Researcher: The target is arylsulfate sulfotransferase from Stutzerimonas balearica: MCNLYSSTDPSLYEHQTRSIRLQGAVTSVRLEREFWSILEEIAAGEGYGVPQFINQLYSEVILRRGEVGNLASLLRVVCTVYLTHGRQSARTLELLAMPARQRRGAASNAQA

The starting antibody Fv, numbered sequentially along each chain, is: VH: QVQLQQSAAELARPGASVKMSCKASGYPFGFYSMHWIKQRPGQGLEWIGYISLINDDTEYNQKFRDKTTLTADKSSSTAYMQLSSLTSEDSAVYYCARQPPLLSSFRYWGQGTLVTVSA VL: QAVVTQESALTTSPGETVTLTCRSSTGAIADGHLVNWVQEKPDHLFTGLIGGTSNRLPGVPARFSGSLIGDKAALTITGAQTEDEAIYFCALEYKDIVVFGGGTKLTVL

A model of the two together, with the target as the first chain:
Amino acid sequence: MCNLYSSTDPSLYEHQTRSIRLQGAVTSVRLEREFWSILEEIAAGEGYGVPQFINQLYSEVILRRGEVGNLASLLRVVCTVYLTHGRQSARTLELLAMPARQRRGAASNAQA
Amino acid sequence: QVQLQQSAAELARPGASVKMSCKASGYPFGFYSMHWIKQRPGQGLEWIGYISLINDDTEYNQKFRDKTTLTADKSSSTAYMQLSSLTSEDSAVYYCARQPPLLSSFRYWGQGTLVTVSA
Amino acid sequence: QAVVTQESALTTSPGETVTLTCRSSTGAIADGHLVNWVQEKPDHLFTGLIGGTSNRLPGVPARFSGSLIGDKAALTITGAQTEDEAIYFCALEYKDIVVFGGGTKLTVL
Repeated sequence: MCNLYSSTDPSLYEHQTRSIRLQGAVTSVRLEREFWSILEEIAAGEGYGVPQFINQLYSEVILRRGEVGNLASLLRVVCTVYLTHGRQSARTLELLAMPARQRRGAASNAQA
Repeated sequence: QVQLQQSAAELARPGASVKMSCKASGYPFGFYSMHWIKQRPGQGLEWIGYISLINDDTEYNQKFRDKTTLTADKSSSTAYMQLSSLTSEDSAVYYCARQPPLLSSFRYWGQGTLVTVSA
Repeated sequence: QAVVTQESALTTSPGETVTLTCRSSTGAIADGHLVNWVQEKPDHLFTGLIGGTSNRLPGVPARFSGSLIGDKAALTITGAQTEDEAIYFCALEYKDIVVFGGGTKLTVL
């Protein structure tokens, strides 16, 4: 178990950049591949493609707060909230989602 | 396939209480909020409130705060609304509608539960 | 506390463009507000059309669009169809409180 984190398949945290049109401008979004897979799952649950989901989320945050700040960070938090509350599967030995990001969304929901 | 199945029509007397249900399927229930909306015959919609299934927080329209109680059972994917101290003003159709916690979307609605309050 | 006002009825013809409006008694619909548009068809069949003021929800025909016009929110149907005859509600969300309008009955003749 001690080597689980250091033995993690690098392809799981390999970055992938996608171009997404947001309010008429093309924006590059760089996320680890695993986060793109989670966003696809979230978007499909709403009947969206990922670009549509990100667009609506982006536009609503702009309307509520006036700005987004760091879109990649927002999307990672969204994924964390989803994994904590939306997907209930046990992911034995999949601790790779825990080291940096897994509990941020859950901690925020618990504190808020 | 997202579905919200509401409980059957209720016939109640003034002063009684009723508790109706909204059973959800086809999505991860605990990630969403459930809203409740009232429609009296020939009238528009009135928002009653919501329950967030992430943390069980509730928010109510002030008009309904002393009238309604919103609860949920995550193990059965069912949201509940209880109406107390019924009067003829409570005769209406009541809807549940799902909202994602991160998106403003009332895409999916239940079929409604008719409540009739008569002496 | 806010009152949300919509036209009580509008009549249009197939192929025409019609705009339904949504106004708040507390002022302009802008800062921090989010608008949903919902369609009611016979037998209490509700479905969402627009979320987040301007985002067409999945499966909604492209002829439907949401926007802000002046102080109001608007639902525009470009090239109305006979099946668009329905009652349309706006829902105004602000600080986790939602207020519905009275609804607009759209007749397509």

Modeller: All structures and binding outcomes here are computed predictions, with no measurements behind them.

Researcher: After VH G30K + VL L34G, how well does the antibody bind?

Modeller: Probably less well than the starting design. VH Lys30 gains contact with target His85, but VL Gly34 gives up leucine's packing against target Glu60, Leu63 and Arg64. The backbone hydrogen bond from VL Gly32 to target Leu63 also goes, and these losses likely outweigh the gain.

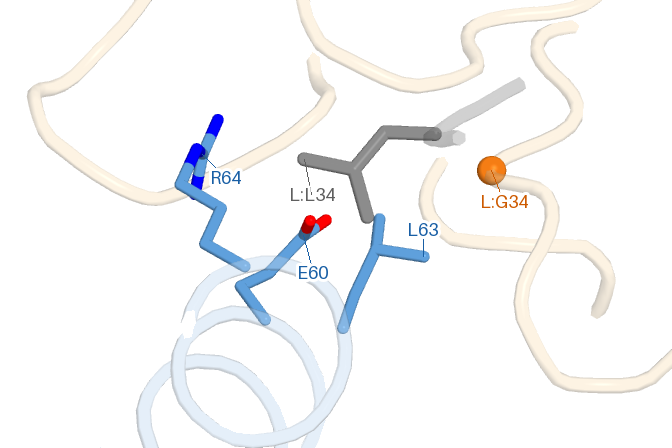
VL L34G beside target Glu60, Leu63 and Arg64, with the old side chain gray, the new orange and target residues blue. Dashes in these pictures mark polar contacts in a single prediction; the text goes by what most predictions agree on, which may be fewer bonds.

Researcher: VH P100L + VL G52R would impair recognition. True?

Modeller: True, and severely, by prediction. Originally VH Pro100 rests on target Glu46, while VL Gly52 grazes target Gln56, Glu60 and Leu63. Arginine may not fit there, but the mutant has no reliable pose to confirm that.

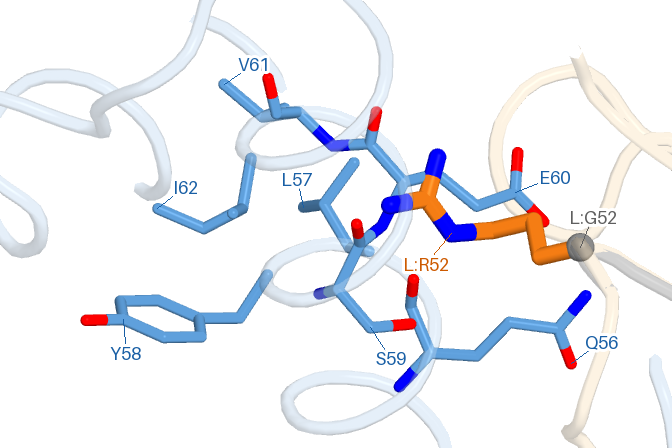
VL G52R laid onto the earlier pose, near target Gln56, Ser59 and Glu60.

Researcher: Does VH L103K + VL P58L impair binding?

Modeller: Yes, predicted binding is impaired. VH Leu103 lies against target Phe53, Gln56, Leu57 and Glu60; lysine finds no lasting contact, perhaps because its charge suits this partly hydrophobic patch poorly. The antibody docks differently, with VL Leu58 still on target Gly47 and Tyr48.

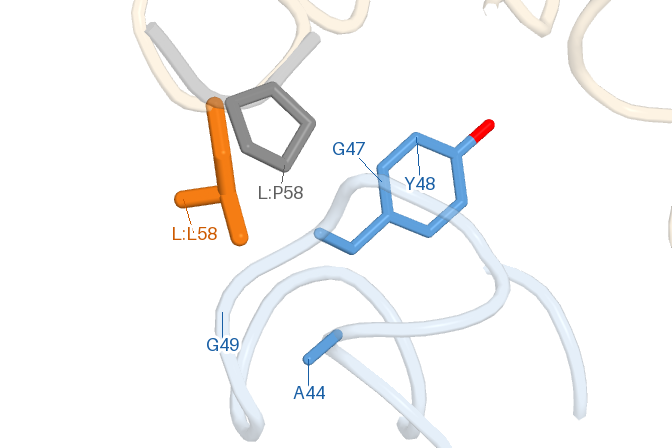
VL P58L near target Gly47 and Tyr48, with the old binder laid onto the new pose.

Researcher: What consequence does VH F31L + VL L34W have?

Modeller: Predicted binding becomes far weaker, with no dependable pose. VH Phe31 loses the ring that meets target Val81, Tyr82 and His85, and tryptophan may be too bulky for VL Leu34's place. Either could be responsible.

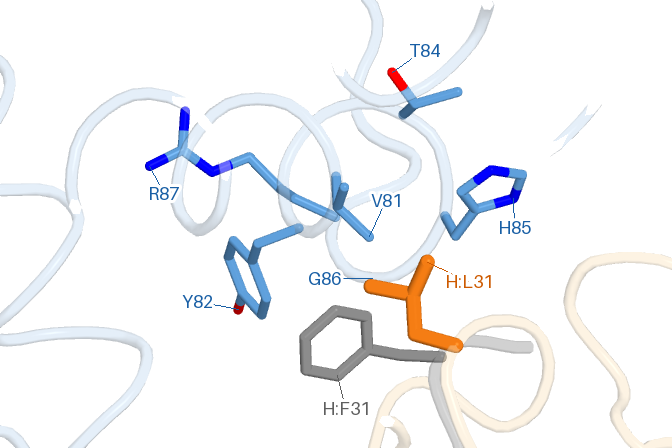
VH F31L laid onto the earlier pose, near target Val81, Tyr82 and His85.

Researcher: How well does it bind after VH N55F + VL N55I?

Modeller: Probably less well. VH position 55 has no stable contact either way. VL Ile55 still touches target Gln56 but cannot make asparagine's hydrogen bond to target Ser59, a plausible cost, and the pose shifts.

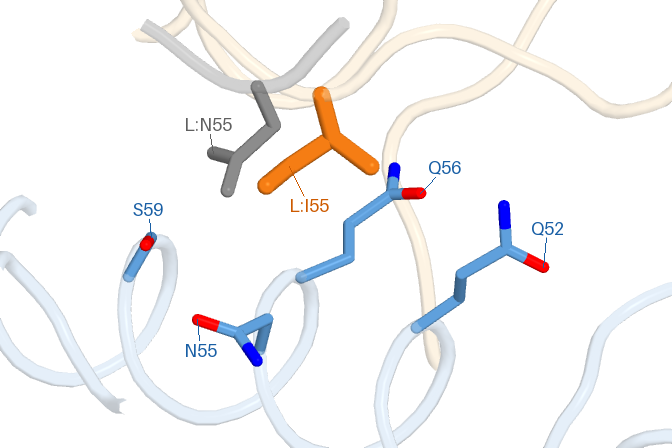
VL N55I beside target Gln56 and Ser59.

Researcher: Is it true that VH I54T + VH L102V would impair recognition?

Modeller: Not true; predicted recognition stays about steady. VH Thr54 keeps contact with target His85 and adds a backbone hydrogen bond. VH Val102, still hydrophobic, keeps target Leu57 and Val78 and adds Phe53. These extras bring no clear benefit, so the starting design remains the running best.

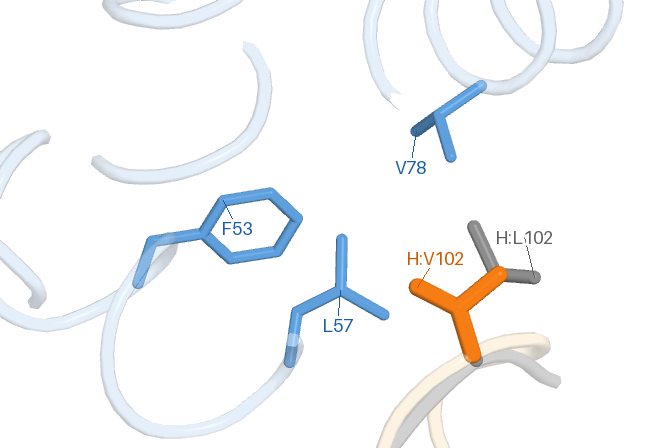
VH L102V beside target Phe53, Leu57 and Val78.

Researcher: Does VH Y32F + VL P58K impair binding?

Modeller: Yes, predicted binding falls sharply, and no trustworthy pose emerges. VH Tyr32 hydrogen-bonds to target Glu46, and phenylalanine lacks its hydroxyl. Lysine replaces the rigid VL Pro58 that sits on target Gly47 and Tyr48. Both changes could matter.

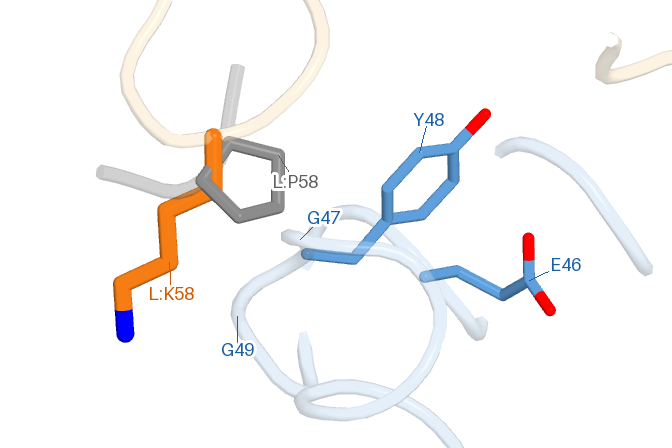
VL P58K near target Glu46, Gly47 and Tyr48.

Researcher: What does VH L102F + VH L103M do to binding?

Modeller: Predicted binding becomes stronger, making this mutant the running best. VH Phe102 keeps target Val78 and trades Leu57 for Val81. VH Met103 keeps target Phe53, Gln56 and Leu57 and trades Glu60 for Tyr48. VH Phe31 also reaches target Ile42. Together, a broad ring and a flexible nonpolar chain may fill this hydrophobic surface better.

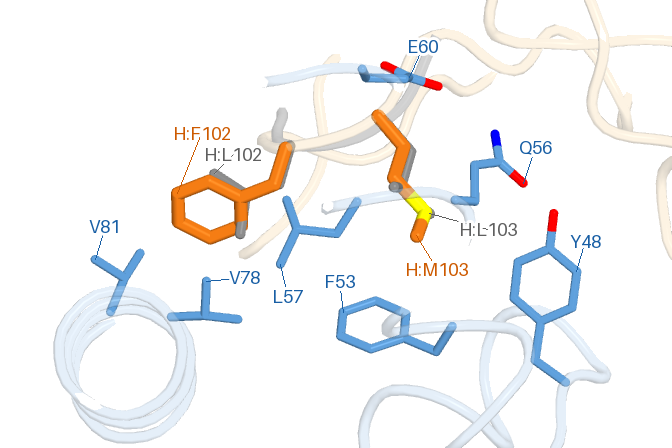
VH L102F + VH L103M among target Tyr48, Phe53, Leu57, Val78 and Val81.

Researcher: With VH Y32I + VL G52D added, how well does it bind?

Modeller: Probably far less well than the running best. The pose is uncertain, so the reasons are inferred: isoleucine cannot supply VH Tyr32's hydrogen bond to target Glu46, and VL Asp52 would put a negative charge near target Glu60.

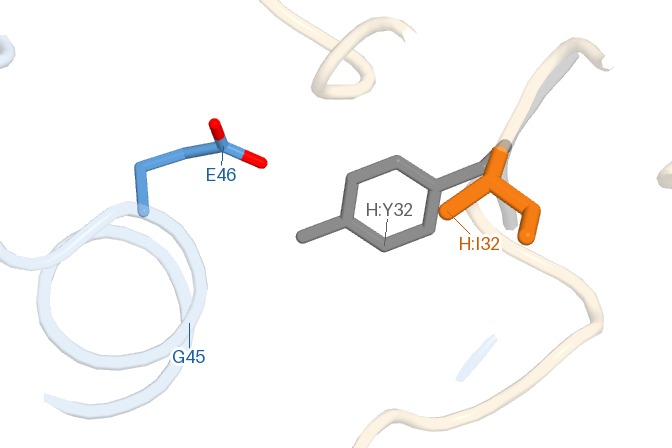
VH Y32I laid onto the earlier pose, near target Gly45 and Glu46.

Researcher: VH P28L + VL P58K would impair recognition. True?

Modeller: True; predicted recognition suffers greatly. VH Leu28 keeps target Gly86 and adds Tyr82 and Arg87, while VL Lys58 retains proline's partners. VL Asn55 loses its hydrogen bond to target Ser59, but the contacts hardly explain so large a drop.

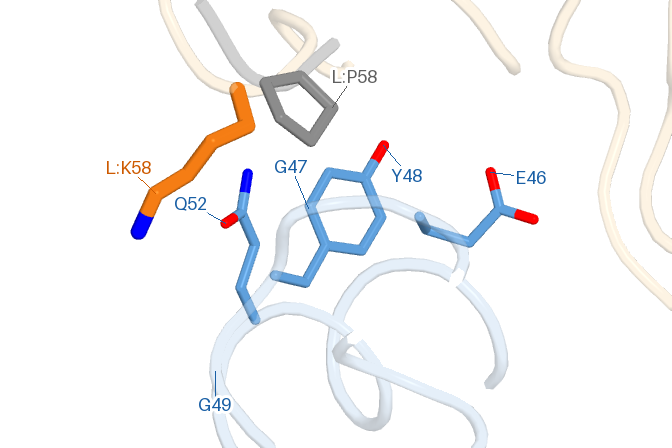
VL P58K near target Gly47, Tyr48 and Gln52.

Researcher: Does VH S104N + VL L34E impair binding?

Modeller: Yes, modelled binding is much weaker. VH Asn104 loses serine's backbone hydrogen bond to target Glu60. VL Glu34 keeps only target Leu63 of leucine's partners and sits near that same Glu60, probably repelling it. The pose shifts, and a new salt bridge from VL Asp96 to target Arg64 does not compensate.

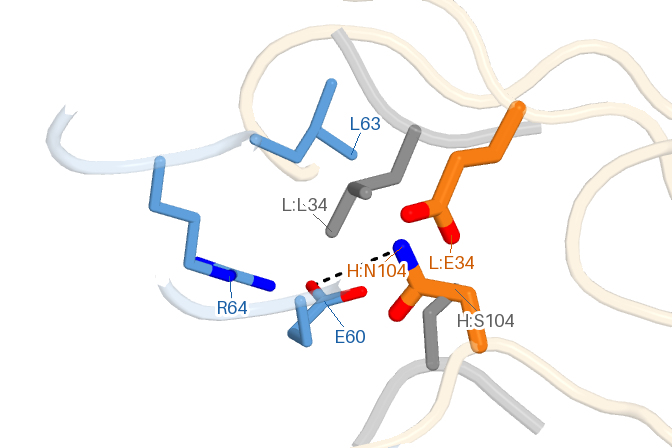
VH S104N + VL L34E beside target Glu60, Leu63 and Arg64.

Researcher: What is the consequence of VH P28T + VH F31Y?

Modeller: Binding is predicted to strengthen, and both substitutions join the running best. VH Thr28 adds a hydrogen bond to the backbone of target Gly86, which proline only touches. VH Tyr31 keeps a ring on target Val81, Tyr82 and Gly86, exchanging Ile42 for His85. A shift in pose also brings VH Phe102 onto target Glu46 and Phe53, so the gain may be spread out.

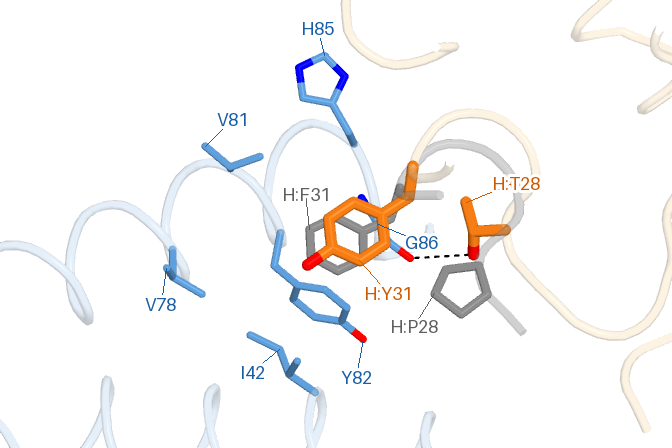
VH P28T + VH F31Y near target Val81, Tyr82, His85 and Gly86.

Researcher: After VH Q99M + VL G51H, how well does it bind?

Modeller: Probably better, and this mutant becomes the running best. Neither original residue has a steady target contact, nor does VH Met99. VL His51, in the framework, packs against and hydrogen-bonds to target Gln56 and Glu60, while VH Met103 gains packing on target Phe53, Leu57 and Glu60. Histidine may fill a polar gap, though its effect is not separated from that of VH Q99M.

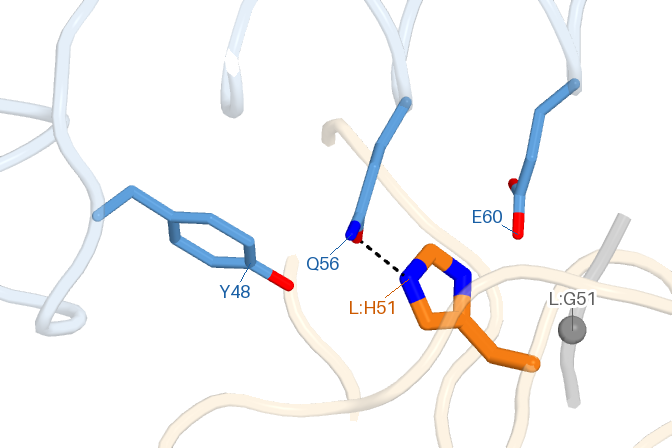
VL G51H beside target Tyr48, Gln56 and Glu60.

Researcher: Is it true that VL L34F + VL N55D would impair recognition?

Modeller: True; a large loss is expected. VL Phe34 keeps leucine's partners, but VL Asp55 loses the hydrogen bond to target Ser59 and only brushes Gln56. As the pose shifts, VH Thr28 loses its bond to target Gly86. Added bulk, added charge or both may disturb the fit.

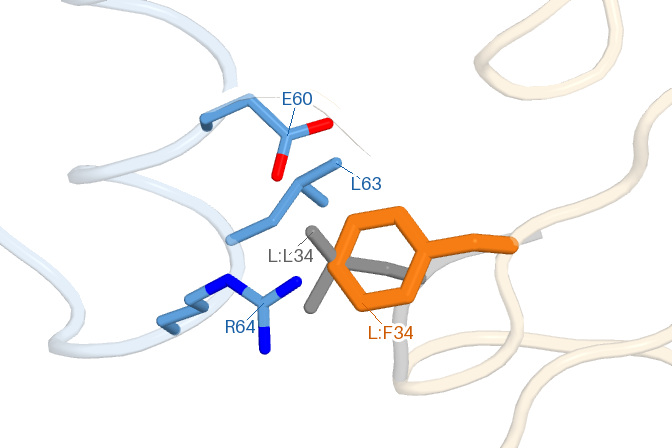
VL L34F beside target Glu60, Leu63 and Arg64.

Researcher: Does VL L34H + VL G52F impair binding?

Modeller: Yes, heavily, by prediction. VL His34 holds target Leu63 but lets go of Glu60 and Arg64. VL Phe52 presses on target Ser59 and Leu63, where glycine makes little contact. The ring may push the antibody out of position, since VH Phe102 also leaves target Glu46 and Phe53.

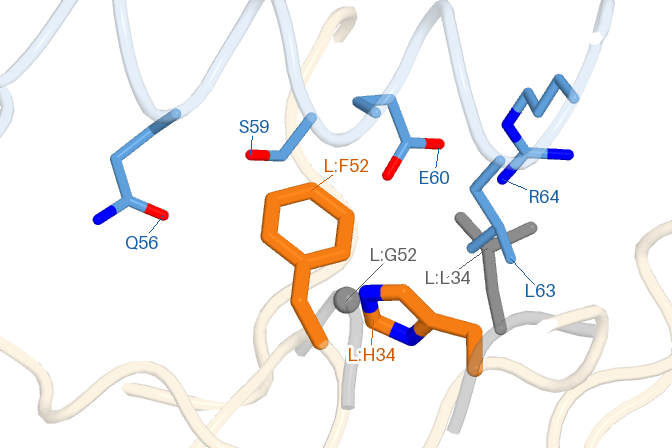
VL L34H + VL G52F near target Ser59, Glu60, Leu63 and Arg64.

Researcher: What consequence does VH Y27R + VL H51V have?

Modeller: Computed binding becomes far weaker. VH Arg27 merely skims target Gly45, replacing a tyrosine without steady contact. VL Val51 loses histidine's hydrogen bonds to target Gln56 and Glu60, and the pose shifts. That fits a need for a polar side chain there, without isolating it.

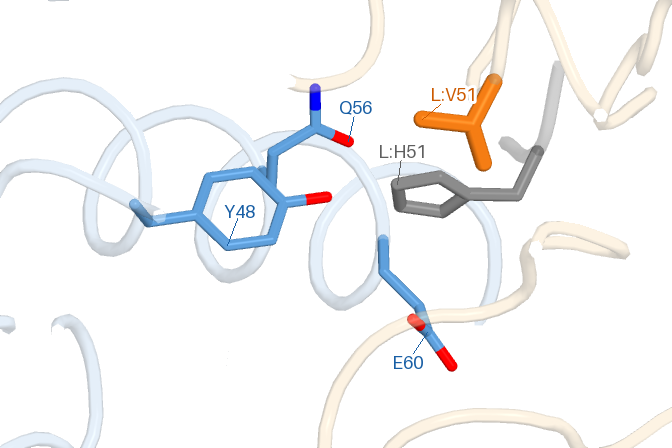
VL H51V beside target Tyr48, Gln56 and Glu60.

Researcher: Which design is best overall?

Modeller: The one carrying VH P28T + VH F31Y + VH Q99M + VH L102F + VH L103M + VL G51H. Its interface is confidently modelled, and it is predicted to bind far better than the start: VH: QVQLQQSAAELARPGASVKMSCKASGYTFGYYSMHWIKQRPGQGLEWIGYISLINDDTEYNQKFRDKTTLTADKSSSTAYMQLSSLTSEDSAVYYCARMPPFMSSFRYWGQGTLVTVSA VL: QAVVTQESALTTSPGETVTLTCRSSTGAIADGHLVNWVQEKPDHLFTGLIHGTSNRLPGVPARFSGSLIGDKAALTITGAQTEDEAIYFCALEYKDIVVFGGGTKLTVL

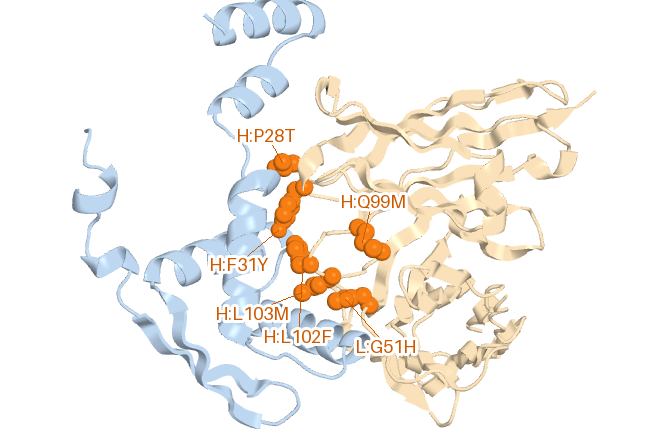
The final complex, with the target pale blue, the binder pale orange and side chains that differ from the start as orange spheres.

Researcher: What does this target want from a binder?

Modeller: The predictions favor large nonpolar side chains at VH 102 and 103 against the target surface around Phe53 and Leu57, an aromatic ring at VH 31 against target Val81, Tyr82 and His85, and a hydrogen-bond donor at VH 28 for target Gly86.

They also favor polar partners: VH Tyr32, Arg98 and Arg107 for target Glu46; VL His51 for target Gln56 and Glu60; VH Ser104 for target Glu60 and Arg64; VL Asn55 for target Ser59; and VL Glu93 for target Arg64.

Substitutions come in pairs, so individual effects remain inferences. Still, the predictions favor keeping VL Leu34, Gly52 and Pro58, and avoiding lysine at VH 103, acidic residues near target Glu60, and replacements that remove the hydrogen bonds of VH Tyr32, VL His51 or VL Asn55.